# Editing a nanobody against a cyclic nucleotide-binding domain-containing protein

The target is a cyclic nucleotide-binding domain-containing protein from Desulfovibrionales.

Target sequence: MREIPFDLSDKDILERLKNVPAFDNLPESHIRAVMKAASVCRYEAGETLINQGDCDNRVFFLIFGKLSILVADKQVGQLQRLGDVFGEMGIIDGSPRSATIKADRASLVISLDDTAIGSLGETSKIFVQAVMYRVFAEVLAIRLREANQKITSLQNELDKLKK

Starting nanobody, numbered sequentially rather than by an antibody scheme: QVQLQESGGGLVQAGGSLRLSCAASGTTFSGNYSGWYRQAPGKERELVASILFTSFTEYADSVKGRFTISRDNAKNTVYLQMNSLKPEDTAVYYCAVLDLSDRDFEKALIYWGQGTQVTVSS

Every structure and binding outcome described here is a computational prediction, not a measurement.

## S30N and L100Y

The S30N/L100Y mutant is predicted to bind far less strongly than the starting design, which remains the parent sequence. Before the edits, the binder's Ser30 in CDR1 hydrogen-bonds to target Asp12, and its Leu100 in CDR3 rests against target Arg16 and Phe64. The mutant cannot be placed reliably on the target, so its contacts are unknown and neither edit can be singled out.

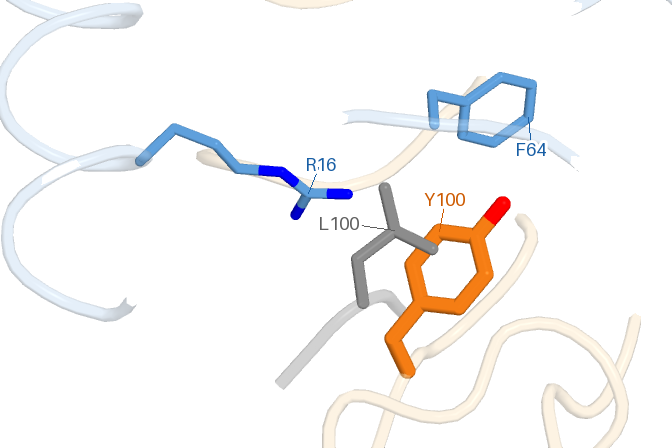
L100Y beside target Arg16 and Phe64, with the old side chain in gray, the new one in orange and target residues in blue. Each close-up shows one of several predicted models, with close polar atoms joined by dashes; only those that persist from model to model count as bonds in the text.

## G31D

In the G31D mutant, the predicted interaction is greatly weakened, and the edit is dropped. Gly31 in CDR1 grazes target Asp12 and Arg16. The new aspartate only brushes Arg16, and binder Ser30 loses its hydrogen bond to Asp12. Repulsion between the carboxylates is a plausible cause.

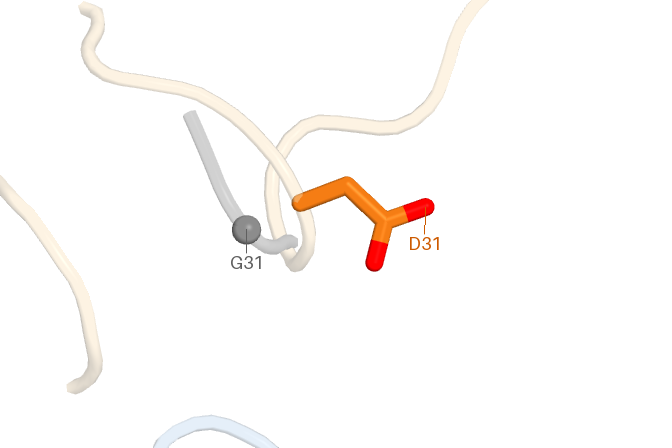
G31D, with no target residue near enough to be drawn.

## Y33R and E106N

If Y33R and E106N are engineered into this binder, the target is expected to find it a tighter partner. In CDR1, Arg33 still lies against target Phe64, but trades the tyrosine's hydrogen bond to target Arg105 for a close approach of like charges. In CDR3, Asn106 gives up the glutamate's salt bridge with target Lys66 and hydrogen-bonds to target Gln80. The binder's Gly31 backbone gains a hydrogen bond to target Asp12, while its Thr54 loses one to target Asp10.

The new bonds may outweigh the less favorable charges, though neither edit is tested alone. Both enter the parent sequence.

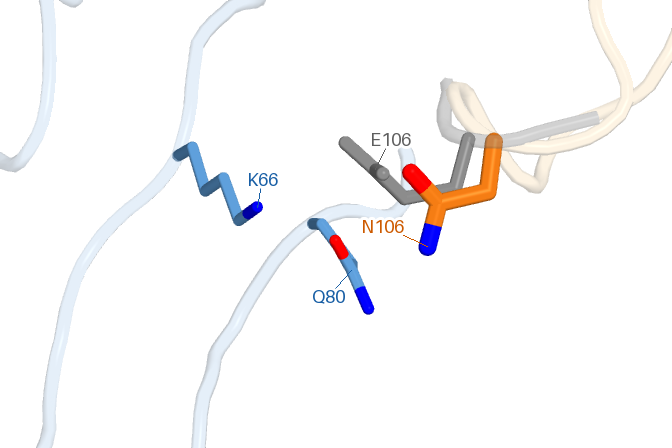
E106N with target Lys66 and Gln80.

## L52I and N106H

L52I with N106H is likely a setback for predicted binding, and neither is kept. Ile52 in CDR2 touches target Phe64 as the leucine does. Binder His106 stays against target Gln80 but lacks the asparagine's hydrogen bond. That loss may matter, as may the different branching of isoleucine.

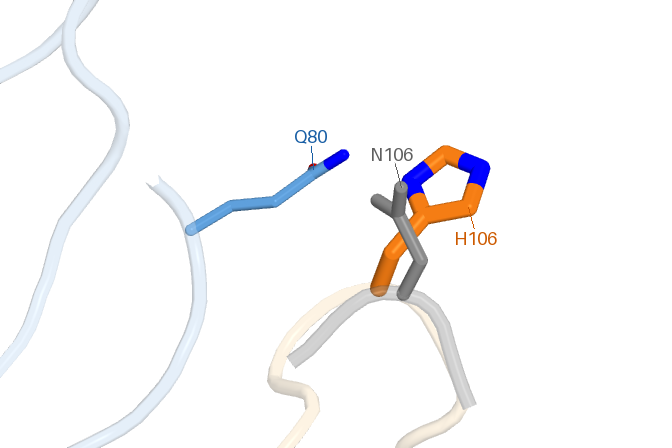
N106H next to target Gln80.

## L98Q and F105I

The L98Q/F105I mutant is predicted to bind more strongly, and both CDR3 edits join the parent sequence. Binder Gln98 only skims target Phe64, where the leucine makes firm contact. Binder Ile105 keeps the phenylalanine's contacts with target Phe64 and Gln80, including the main-chain hydrogen bond to Gln80. It leaves target Leu62, Ile63, Arg81 and Leu82 and reaches Lys66.

Nearby, binder Asp104 now touches and hydrogen-bonds to target Gln80, binder Asn106 switches its hydrogen bond to target Lys66, and binder Leu100 lets go of target Arg16. The pair may let the loop settle more comfortably, but their separate contributions are unknown.

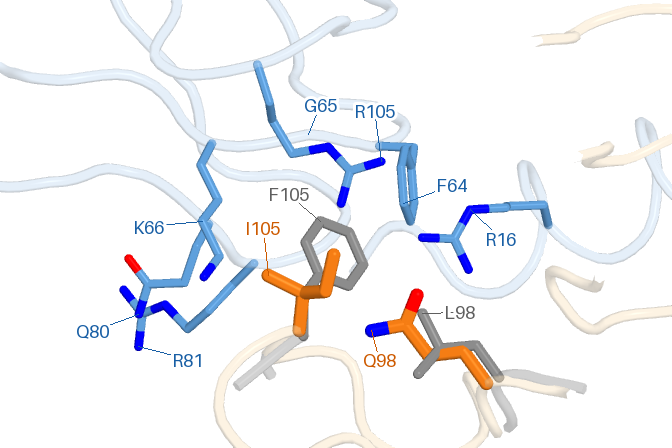
F105I and L98Q among target residues including Phe64, Lys66, Gln80 and Arg81.

## R33I and R103K

In the R33I/R103K mutant, the modelled interaction is much weaker, so the parent sequence stands. Binder Ile33 stays on target Phe64 and removes the like charge near target Arg105. In CDR3, Lys103 retains the arginine's packing and main-chain bond with target Leu82, but moves from target Pro21 to Asn19, bonding to its backbone.

Binder Asn106 regains its bond to target Gln80, while binder Asp104 and Ile105 part from target Gln80 and Lys66, respectively. A disturbed CDR3 could explain the result, although R33I may also contribute.

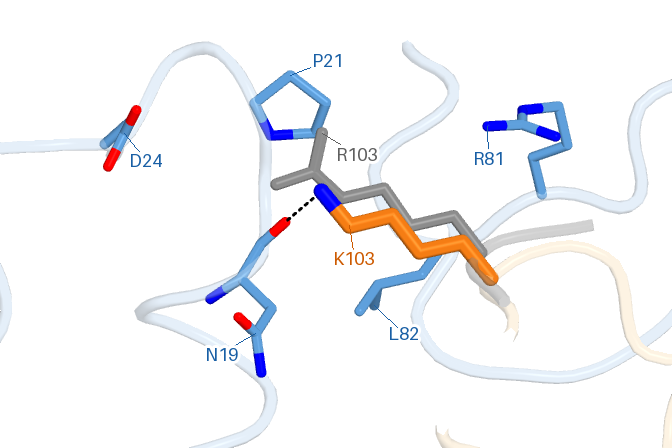
R103K near target Asn19, Pro21 and Leu82.

## S30T and R103E

With S30T and R103E built in, the binder is expected to be a far looser partner, and both are discarded. Binder Thr30 makes fuller contact with target Asp12 than serine does. Binder Glu103 keeps target Pro21 and the main-chain bond to target Leu82, but no longer packs against that leucine. Binder Asp104 loses target Gln80, while binder Leu100 and Asn106 recover bonds to target Arg16 and Gln80.

Neither replacement for binder Arg103 spans both Pro21 and Leu82 of the target. This suggests that arginine's reach matters, though each comes with a second edit.

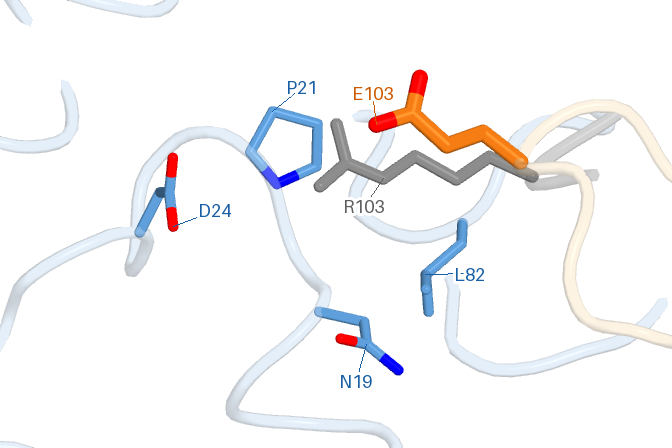
R103E near target Asn19, Pro21, Asp24 and Leu82.

## F53I and I105W

F53I with I105W is likely a major setback for computed binding, and the pair is dropped. In the parent sequence, Phe53 of CDR2 nestles among target Phe6, Asp12, Ile13, Arg16, Ile63 and Leu108, while Ile105 lies against target Phe64, Lys66 and Gln80. No trustworthy arrangement emerges for the mutant complex. Shrinking one anchor while enlarging the other may spoil the fit, but there are no contacts to confirm this.

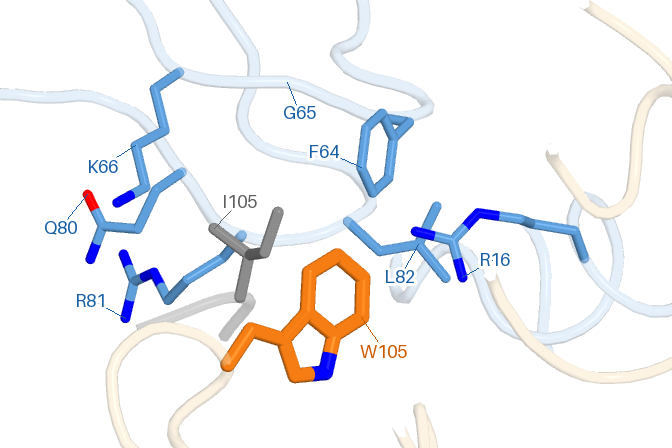
I105W, with the mutant laid onto the parent's pose, near target Phe64, Lys66 and Gln80.

## G31L

The G31L mutant is predicted to bind less strongly and is not kept. Binder Leu31 reaches target Glu15, but the glycine's backbone hydrogen bond to target Asp12 disappears. Binder Phe53 also loses target Phe6, and binder Asp104 loses target Gln80. The bonds recovered by the binder's Leu100 and Asn106 apparently do not compensate.

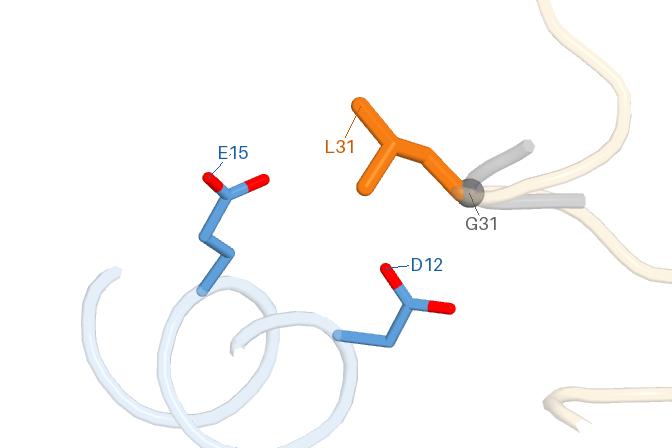
G31L with target Asp12 and Glu15.

## R33Y and L52F

In the R33Y/L52F mutant, the predicted interaction is sharply weakened, leaving the parent sequence unchanged. Binder Tyr33 restores the original hydrogen bond to target Arg105, and binder Phe52 touches target Arg16 as well as Phe64. However, binder Glu58 loses its salt bridge with target Arg105, and binder Phe56 and Ile105 lose target Ser107 and Lys66, respectively. The added rings may crowd the binder residues gathered around target Phe64.

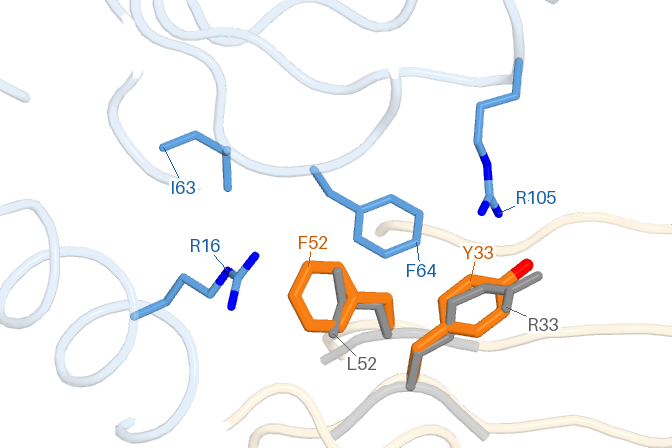
R33Y and L52F with target Arg16, Ile63, Phe64 and Arg105.

## T54P

If T54P is introduced, the target is expected to find the binder a tighter partner. Threonine and proline alike make only glancing contact with target Asp10 from this CDR2 position. The gains lie elsewhere: binder Ser55 hydrogen-bonds to the backbone of target Pro5, and framework Asn73 to target Asp12. Proline restricts the backbone and may hold the loop in a shape that favors these bonds. T54P joins the parent sequence.

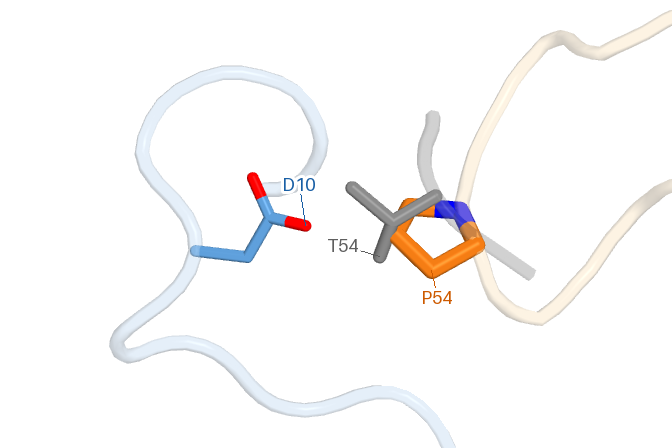
T54P beside target Asp10.

## F53I

F53I alone is likely a step back in predicted affinity, so phenylalanine stays. Its ring contacts target Phe6, Asp12, Ile13, Arg16 and Leu108, of which isoleucine reaches only Ile13. Binder Gly31 also loses its backbone bond to target Asp12. Hydrophobicity alone seems insufficient without the ring's length and broad face.

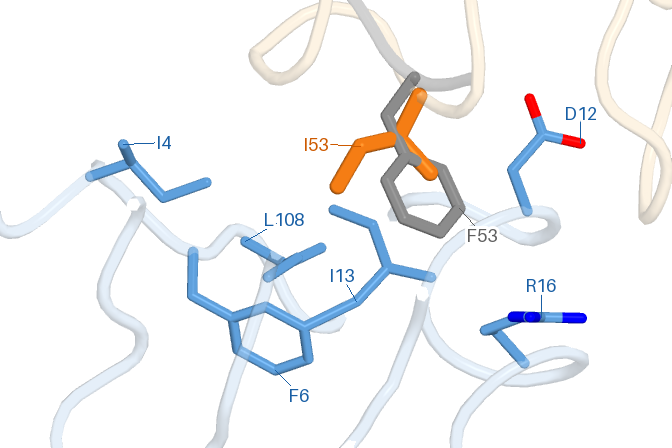
F53I among target Phe6, Asp12, Ile13, Arg16 and Leu108.

## S55V and F56L

The S55V/F56L mutant is predicted to bind much less strongly, and neither CDR2 edit is retained. Binder Val55 exchanges the serine's hydrogen bond to target Pro5 for nonpolar contact with target Ile4 and Phe6. Binder Leu56 keeps target Arg42, Phe64 and Leu108, but misses Ala106 and Ser107, which the ring covers. The bond from binder Gly31 to target Asp12 goes too. Lost hydrogen bonding, reduced coverage or both could be responsible.

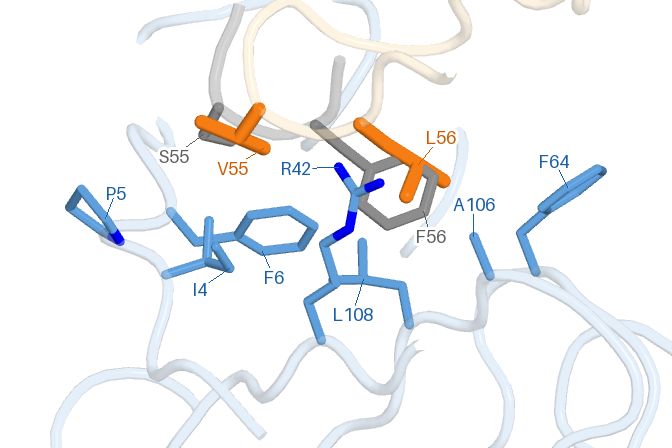
F56L and S55V with target residues including Ile4, Pro5, Phe6, Arg42, Phe64 and Leu108.

## L52Y

In the L52Y mutant, the computed interaction is greatly weakened, and leucine is retained. Binder Tyr52 keeps target Phe64 and adds packing and a hydrogen bond with target Arg16. In CDR3, Asn106 gains a bond to target Gln80, but Ile105 leaves target Lys66. The added contacts make this outcome hard to explain, unless accommodating the ring strains the surrounding interface.

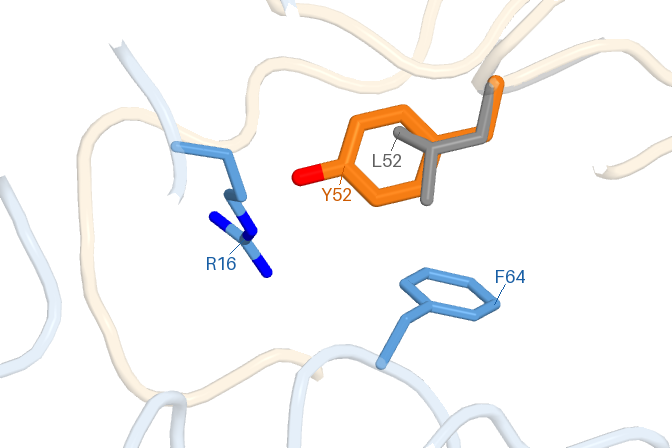
L52Y with target Arg16 and Phe64.

## L52F

With L52F engineered in, the binder is expected to be a much looser partner, and the edit is dropped. Binder Phe52 also extends from target Phe64 to Arg16. Its neighbor Phe53 loses that arginine, and binder Ile105 and Asn106 both lose their hold on target Lys66. Since phenylalanine and tyrosine fare alike, ring bulk is a likelier problem than the hydroxyl.

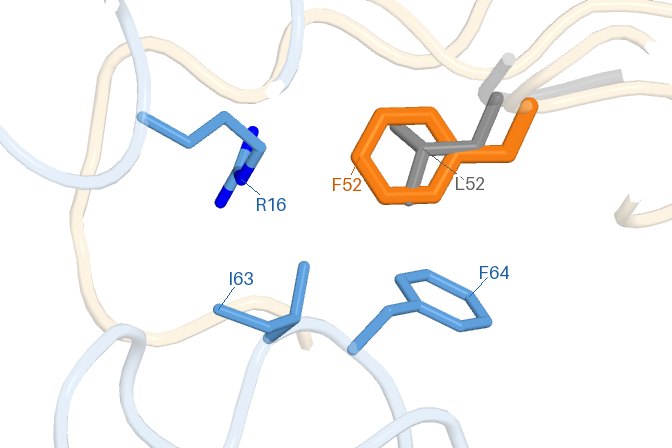
L52F with target Arg16, Ile63 and Phe64.

## G31Y

G31Y is likely a wash for predicted binding, so the parent sequence keeps glycine. Binder Tyr31 preserves the backbone hydrogen bond to target Asp12 and lies against target Asp12 and Glu15. Leucine at this position lacks that bond, which suggests that bulk is tolerable when the bond survives. The extra packing brings no evident benefit.

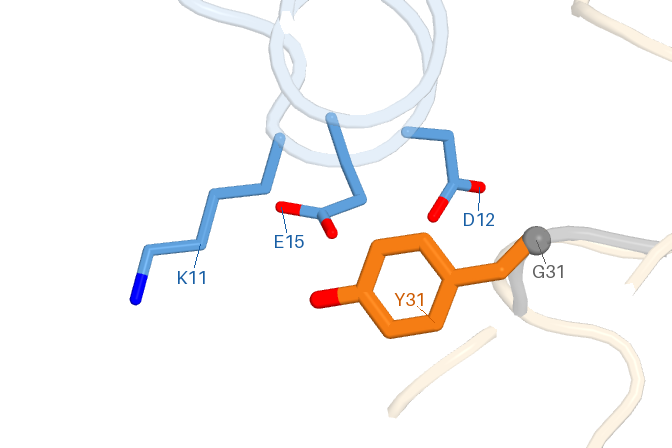
G31Y alongside target Lys11, Asp12 and Glu15.

## F53H and Q98F

The F53H/Q98F mutant is predicted to bind less strongly and is set aside. Binder His53 touches and hydrogen-bonds to target Asp10, but keeps only Ile13 among the phenylalanine's target partners. Binder Phe98 finds no lasting contact, whereas glutamine skims target Phe64.

The binder's Ser55 and Asn73 lose their hydrogen bonds, and its Ile105 shifts from target Lys66 to Gly65. New packing against target Ile4 and Arg16 does not appear to offset this. As with F53I, poorer filling of the site around binder position 53 is a reasonable explanation, though Q98F may share the blame.

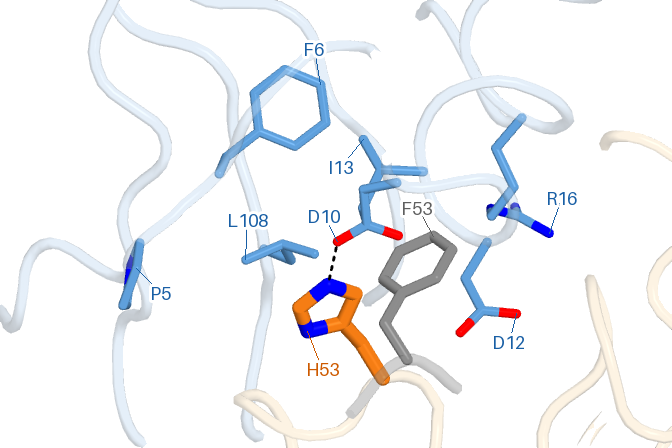
F53H among target residues including Phe6, Asp10, Ile13 and Arg16.

## F56Y

In the F56Y mutant, the modelled interaction is weakened, and the edit is not kept. Binder Tyr56 retains most of the phenylalanine's packing and hydrogen-bonds to the backbone of target Ala106 and Ser107. Meanwhile, binder Asp104 and Ile105 lose packing against target Gln80 and Lys66. The hydroxyl may cost more to bury than its bonds repay, or it may nudge the binder out of position.

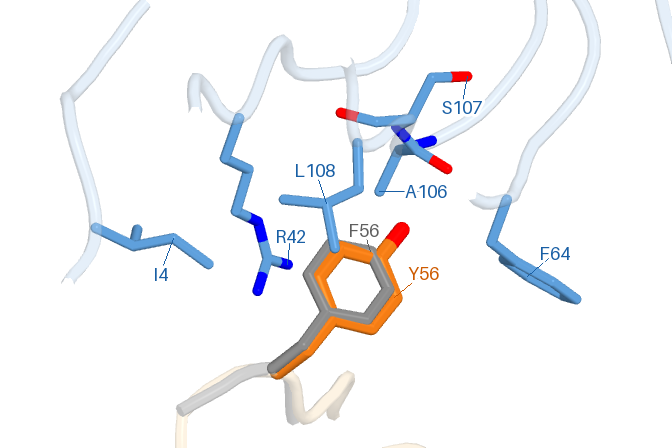
F56Y with target Arg42, Phe64, Ala106, Ser107 and Leu108.

## The final design: Y33R, T54P, L98Q, F105I and E106N

The best design overall is predicted to bind far better than the starting nanobody, and its interface is modelled with confidence.

Final sequence: QVQLQESGGGLVQAGGSLRLSCAASGTTFSGNRSGWYRQAPGKERELVASILFPSFTEYADSVKGRFTISRDNAKNTVYLQMNSLKPEDTAVYYCAVQDLSDRDINKALIYWGQGTQVTVSS

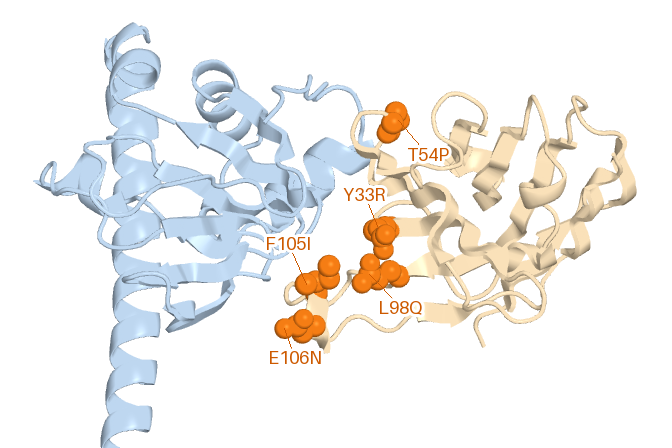
The whole final complex, with the target in pale blue, the binder in pale orange and side chains that differ from the start as orange spheres.

## What the target wants from a binder

The predictions favor a CDR2 with phenylalanine at both 53 and 56. Binder Phe53 covers the patch around target Phe6, Ile13 and Arg16, and binder Phe56 lies among target Arg42, Phe64 and Leu108. Leucine suits binder position 52 against target Phe64, and proline at 54 appears to help through loop shape. Polar contacts surround this core: the binder's Ser30, Gly31 backbone, Arg71 and Asn73 engage target Asp12, while its Ser55, Thr57 and Glu58 pair with target Pro5, Arg42 and Arg105, respectively.

In CDR3, the favored arrangement places Arg103 across target Pro21 and Leu82, with Asp104, Ile105 and Asn106 gathered around target Gln80 and Lys66. Support for the binder's Arg33, Gln98, Arg103, Ile105 and Asn106 comes only from paired edits, so those preferences are less certain.

The predictions argue against aromatic rings at binder position 52, smaller or more polar side chains at 53, a hydroxyl on the ring at 56, and aspartate or leucine at 31. They also discourage gaining a local contact at the expense of the wider fit, since several mutants that add a hydrogen bond but pull binder Ile105 off target Lys66 are predicted to bind less well.